Q: The target is a hemerythrin-like domain-containing protein from Gammaproteobacteria: MTYDPVQWNPSFEIGLQVIDKEHEGLLVRLNALIELLAADAPPADWLPELDRLITEVADHFAHEEQIMDNIAYPGYMAHRQQHQHLLQEVAQFRDKIAAENTMEDTLSTVRFLKFWVLKHMVQEDSKIGQHIKRGLPADTQ

The starting design is an 82-residue minibinder: MSEKEKPSKKEVEETLELAQKLLEKYSDDEILAKMLQMFIDMLEAIRDDDELLSKIEKELFDNMLSDILEEVAAVEKRRAAQ

Modelled complex:
């Protein structure tokens, strides 16, 4: 891994290039959505972006889970449970937005999701990369 | 330049103390309390693991703190409107 001046934060890289790129993309989308909401953009502008974000988070979790399964990651079940819990909370929130369409609650929830993603990347996803480095000889990488 | 700066251990500890006080004060706001708990968990991890701390850039650290303070301001604005 090498530092890149345009790279958002090297500490979020977990040693798997594809997963690291997905993390970068999620953070870019999260920040863009927060900017739209903070600028009081109308729902027509930010609702599609929220729905894209939710889909991308789910797709990212599925990809991570496949990697964890492929390498028999010991923390697989606990890590997957964290993913399932977040997706359930996000789905409940999305239903509330459809019923009430309130921007202030949406901004707070997207900030919550940003914090969840950042914490999860720093603490849990980095462990996957460490396991791969520790458990795989150079000829299997 | 700020992209290469790291938060000091003193900054992490001071921010952790602030976050803990904020959690006590805002424990009744579900979203803010959850954000604060996640922030506290992360701050404790980087306080206790120099390798993790070395990976956190100061700009990211400051952005997270700014997000917390903006959410606190939003909660206070909502309470004042009641």
């Amino acid at each position: 891994m090498t530092y890149d001046p345009v790279q958002w934060n090297p500490s979020f890289e977990i040693g798997l290039q594809v997963i690291d790129k997905e993390h970068e993309g999620l953070l870019v989308r999260l920040n863009a959505l927060i900017e739209l909401l903070a600028a009081d953009a109308p729902p027509a502008d930010w609702l599609p972006e929220l729905d894209r974000l939710i889909t991308e988070v789910a797709d990212h979790f599925a990809h991570e889970e496949q990697i964890m399964d492929n390498i028999a990651y010991p923390g697989y079940m606990a890590h997957r449970q964290q993913h399932q819990h977040l997706l359930q909370e996000v789905a409940q929130f999305r239903d509330k937005i459809a019923a009430e369409n309130t921007m202030e609650d949406t901004l707070s929830t997207v900030r919550f999701l940003k914090f969840w993603v950042l914490k999860h990347m720093v603490q849990e996803d980095s462990k996957i990369g460490q396991h791969i480095k520790r458990g795989l000889p150079a000829d299997t990488q | 330049m700020s992209e290469k700066e790291k938060p000091s251990k003193k900054e992490v500890e001071e921010t952790l103390e602030l976050a803990q006080k904020l959690l006590e004060k805002y424990s009744d706001d579900e979203i803010l309390a959850k954000m604060l708990q996640m922030f506290i968990d992360m701050l404790e991890a980087i306080r206790d693991d120099d390798e993790l701390l070395s990976k956190i850039e100061k700009e990211l650290f400051d952005n997270m703190l700014s997000d917390i303070l903006e959410e606190v301001a939003a909660v206070e604005k909502r309470r004042a409107a009641q």

Where do they meet?

A: The binder's second and fourth helices cover a hydrophobic patch formed by target F112, F115, W116, L118 and V122, bordered by positively charged R111, K114 and K119. All structures and binding effects here are computed, not measured.

Q: What happens with M35A, F39A and R78S together?

A: In the second helix, binder M35 touches target R111, F112 and F115, and F39 also meets F115. In the fourth, R78 lies against target E104. The variant is predicted to weaken binding greatly, and no reliable bound arrangement emerges. The alanines probably leave the aromatic patch poorly covered, though no swap is isolated.

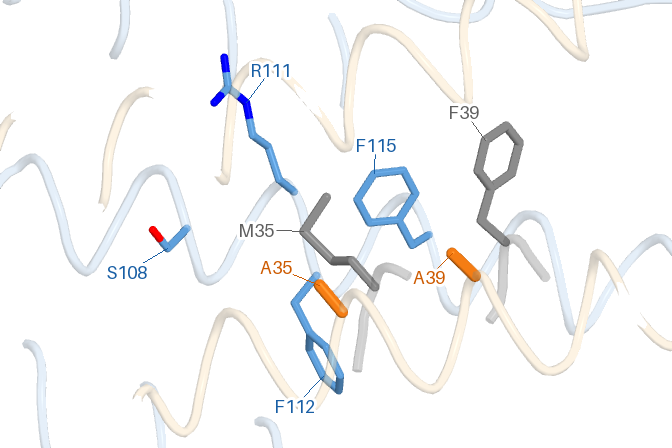
M35A and F39A near target R111, F112 and F115, with old side chains gray, new ones orange and target residues blue. Throughout, dashed lines are the polar contacts of just the one model drawn; the text goes by what most predictions agree on, which may be fewer bonds.

Q: What about K34Y with D41N?

A: Binder K34 pairs with target E89 and touches F112, while binder D41 meets target K119 and makes a backbone hydrogen bond to Q123. These swaps are expected to hurt. The tyrosine hydrogen-bonds to target H85 and the asparagine to K119, but those bonds may not repay the lost salt bridge.

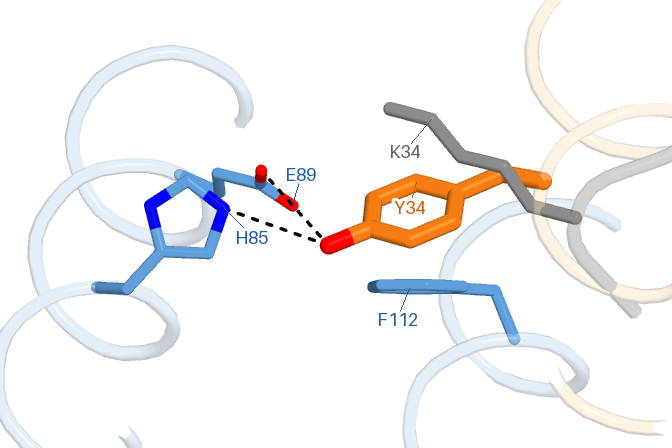
K34Y beside target H85, E89 and F112.

Q: And D67S?

A: Binder D67, in the fourth helix, forms a salt bridge with target K114 and rests against F115. The swap is predicted to be harmful. Serine only grazes target Y3 and F115, suggesting that the charge pair matters.

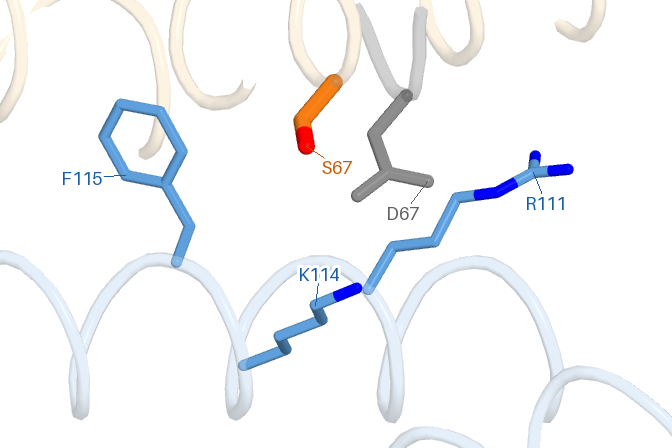
D67S with target R111, K114 and F115.

Q: How do E71L and R78H fare?

A: Binder E71 hydrogen-bonds to target S108 and pairs with R111, and binder R78 touches target E104. Changing both is expected to hurt badly. Neither replacement keeps a stable contact, so the likely cost is polar anchoring at this edge.

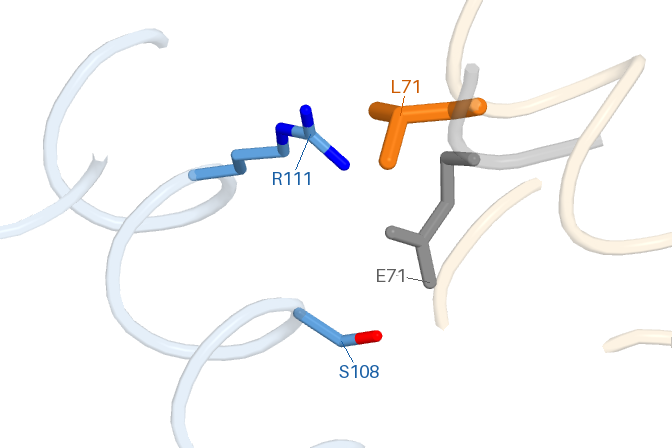
E71L near target S108 and R111.

Q: What does F39I do alone?

A: It removes the binder ring lying against target F115, and is predicted to weaken binding. Isoleucine still reaches F115, so the contacts alone don't explain this. Perhaps two rings fit together better.

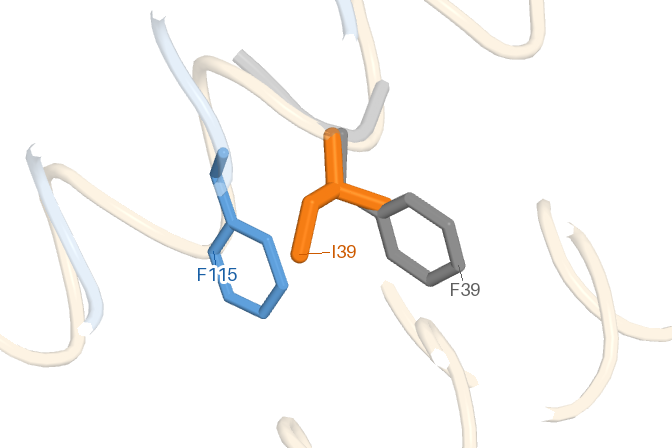
F39I beside target F115.

Q: Suppose F39Y comes with E71R?

A: Binder F39 meets target F115, and E71 holds target S108 and R111. This variant is predicted to be very harmful, and the binder's placement becomes uncertain. Arginine could repel R111, while tyrosine's hydroxyl may be awkward to bury.

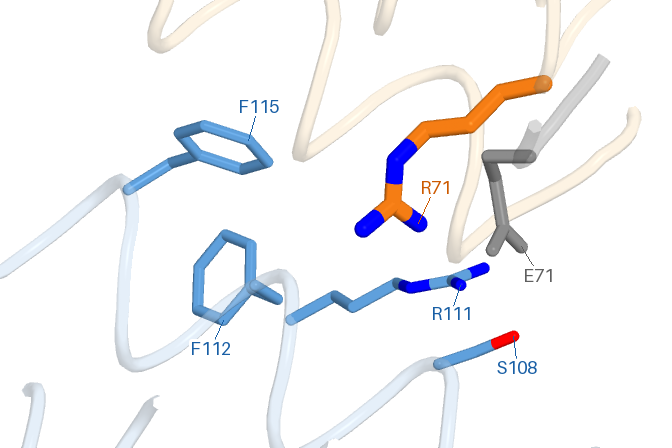
E71R with target S108, R111, F112 and F115.

Q: What about E3L and M35W?

A: Binder E3 sits in a loop without lasting target contact, whereas M35 lies against target R111, F112 and F115. The pair is expected to hurt. Tryptophan keeps those neighbors, but binder D67 loses its salt bridge to target K114, and contacts around target Q123 rearrange. The bulkier side chain may nudge the helices out of place.

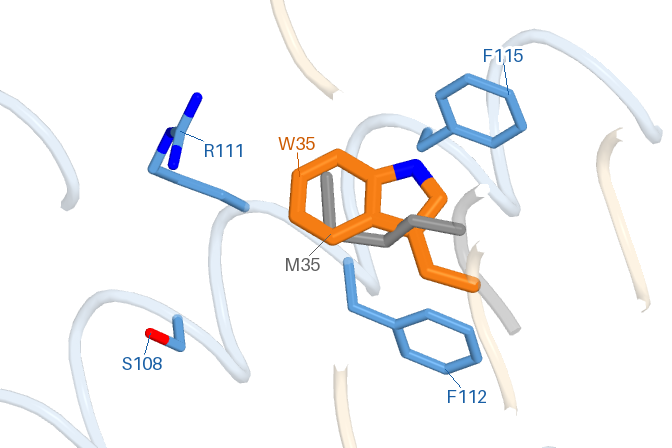
M35W among target R111, F112 and F115.

Q: And F39R?

A: This puts a charge where the binder's ring meets target F115, and it is predicted to weaken binding. The binder docks differently, with arginine touching target F112 and hydrogen-bonding to the backbone of S108. The original hydrophobic setting probably accommodates a charge poorly.

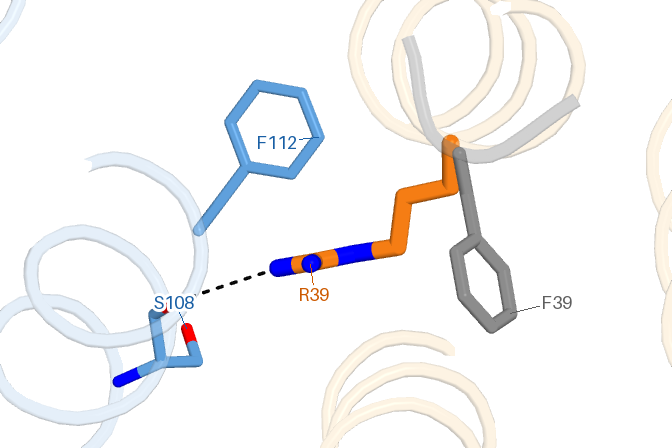
F39R near target S108 and F112, with the old binder overlaid on the new pose.

Q: How about K4V, F39V and E71H?

A: Binder K4, in a loop, has no regular partner; F39 touches target F115, and E71 engages target S108 and R111. Together the swaps are predicted to be severely harmful. V4 stays unengaged, V39 still meets F115, and H71 keeps S108 but lacks the salt bridge. Binder L60 and M64 also leave target L118, so both charge pairing and packing plausibly suffer.

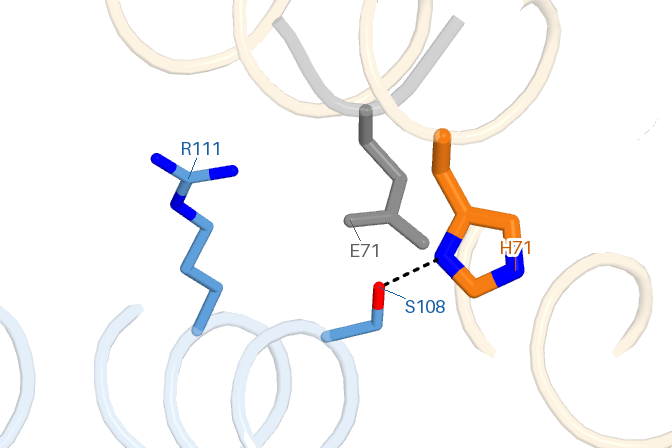
E71H beside target S108 and R111.

Q: What happens with M38W?

A: Binder M38 nestles among target F112, F115, W116 and K119. This swap alone is predicted to weaken binding sharply. No dependable docking remains, which suggests that a large, rigid ring fits poorly where flexible methionine sits.

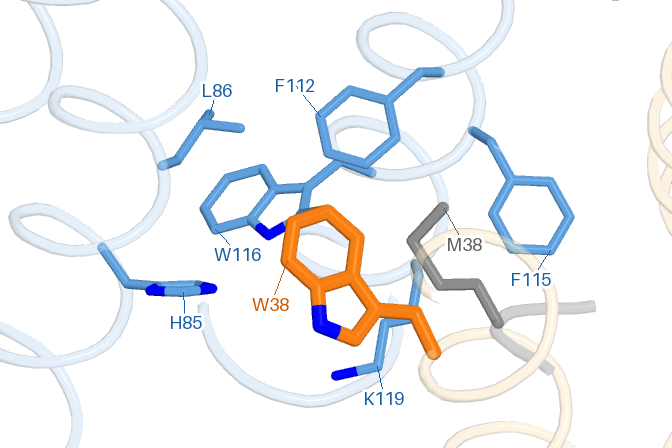
M38W amid target F112, F115, W116 and K119.

Q: And I31L, L52A and K55F?

A: Binder I31 touches target S108. In the third helix, L52 brushes target V122 and K55 has no consistent partner. The variant is predicted to be harmless but no real gain, so the start remains the best design so far. L31 adds target F112, F55 reaches target S126 and Q130, and A52 sits free. Binder D41 and A45 lose target Q123, so gains and losses may cancel.

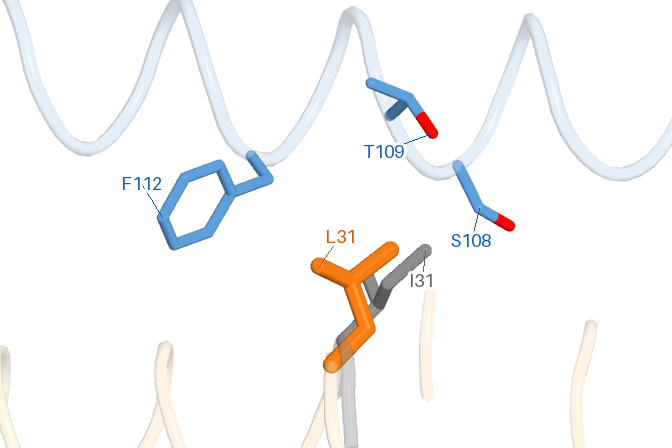
I31L near target S108, T109 and F112.

Q: What does I68L do?

A: Binder I68, in the fourth helix, rests on target F115. The swap is expected to help, making this the best design so far. Leucine touches the same residue, so the contacts offer no clear explanation, though its different branching may suit the ring here.

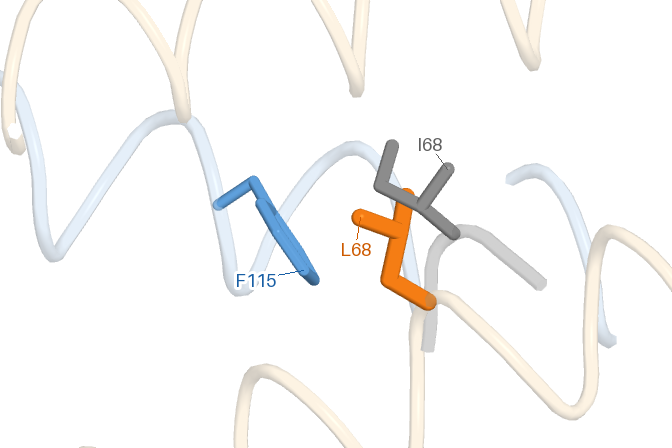
I68L beside target F115.

Q: From there, what about M38W, D41E and L68I?

A: Binder M38 sits among target F112, F115, W116 and K119; D41 meets target K119 and Q123; and L68 touches F115. This combination is expected to hurt greatly. E41 gains a salt bridge to K119 and I68 keeps F115, but W38 loses that ring. Tryptophan is the main suspect, given its effect alone, although undoing I68L may contribute.

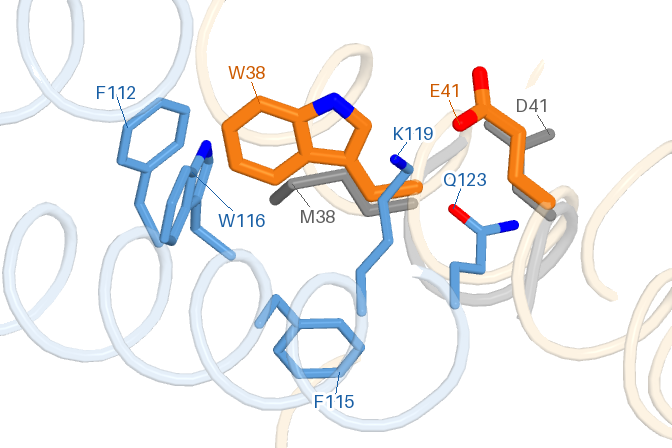
M38W and D41E with target F112, F115, W116, K119 and Q123.

Q: How do M35I and A74D fare?

A: Binder M35 contacts target R111, F112 and F115, while A74, in the fourth helix, has no steady partner. The pair is predicted to strengthen binding and joins L68 in the best design so far. Isoleucine retains methionine's neighbors, D74 forms a salt bridge with R111, and binder R78 gains one with target E104, though L68 loosens from F115. The added charge pairing is a plausible cause, but neither swap appears alone.

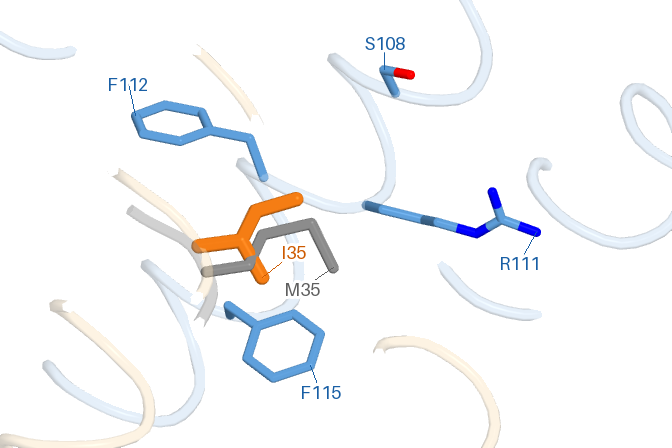
M35I among target R111, F112 and F115.

Q: And Q20K with L68M?

A: Binder Q20, in the first helix, makes no lasting target contact, and L68 now only skims target F115. The swaps are predicted to leave binding about the same and are not kept. K20 remains unengaged and M68 is just as lightly involved, which probably explains the similarity.

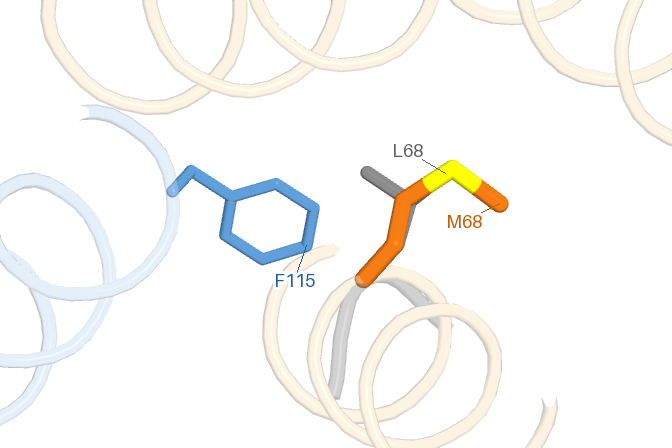
L68M near target F115.

Q: What about D41E, M42I and L68I?

A: In the best design so far, binder D41 touches target K119, M42 lies on target L118 and V122, and L68 grazes target F115. This variant is predicted to be helpful and is kept. E41 forms a salt bridge with K119, I42 adds K119 to methionine's partners, and I68 settles against F115. Elsewhere, binder E30 pairs with target K96 and I31 moves from target S108 to F93, while binder N63 loses a hydrogen bond to target K114. Glutamate's longer reach and snugger packing may both contribute, but their shares cannot be separated.

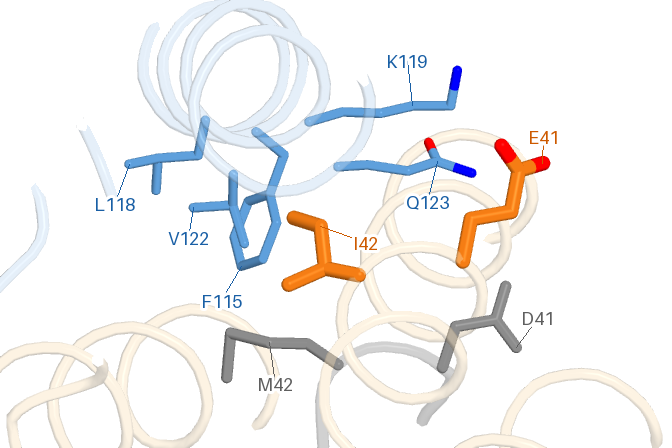
M42I and D41E beside target L118, K119 and V122.

Q: Which design comes out best overall?

A: The one carrying M35I, D41E, M42I and A74D, with position 68 back to isoleucine: MSEKEKPSKKEVEETLELAQKLLEKYSDDEILAKILQMFIEILEAIRDDDELLSKIEKELFDNMLSDILEEVADVEKRRAAQ

It is predicted to bind far better than the start, with a confidently modelled interface.

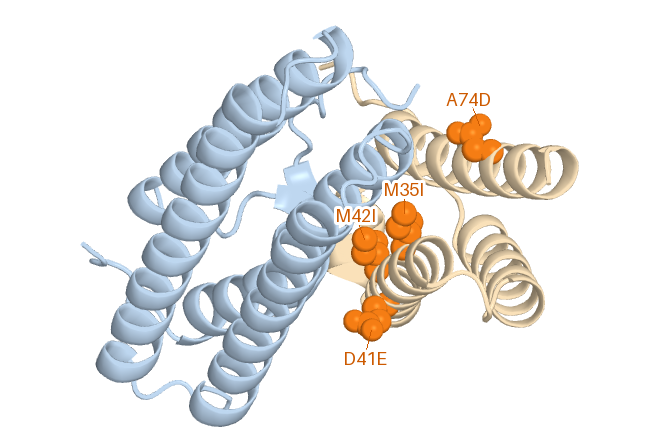
The whole final complex, with the target pale blue, the binder pale orange and side chains that differ from the start as orange spheres.

Q: So what does this target want from a binder?

A: The predictions favor a closely fitted hydrophobic center. Binder I35, M38 and F39 cover the area around target F112 and F115, while I42, L60 and M64 extend that cover to target L118. Position 38 prefers methionine to tryptophan, and 39 prefers phenylalanine to isoleucine or arginine. Position 68 accepts several medium-sized hydrophobic side chains, with the best choice apparently depending on its neighbors.

Around that center, they favor acidic binder residues facing the target's positive charges: E41 for K119, D67 for K114, and E70, E71 and D74 for R111. They argue against tryptophan at 35 or 38, trimming the center to alanine, and removing or reversing the charge at 67 or 71, though the evidence at 35, 41, 42, 71 and 74 comes only from combined swaps.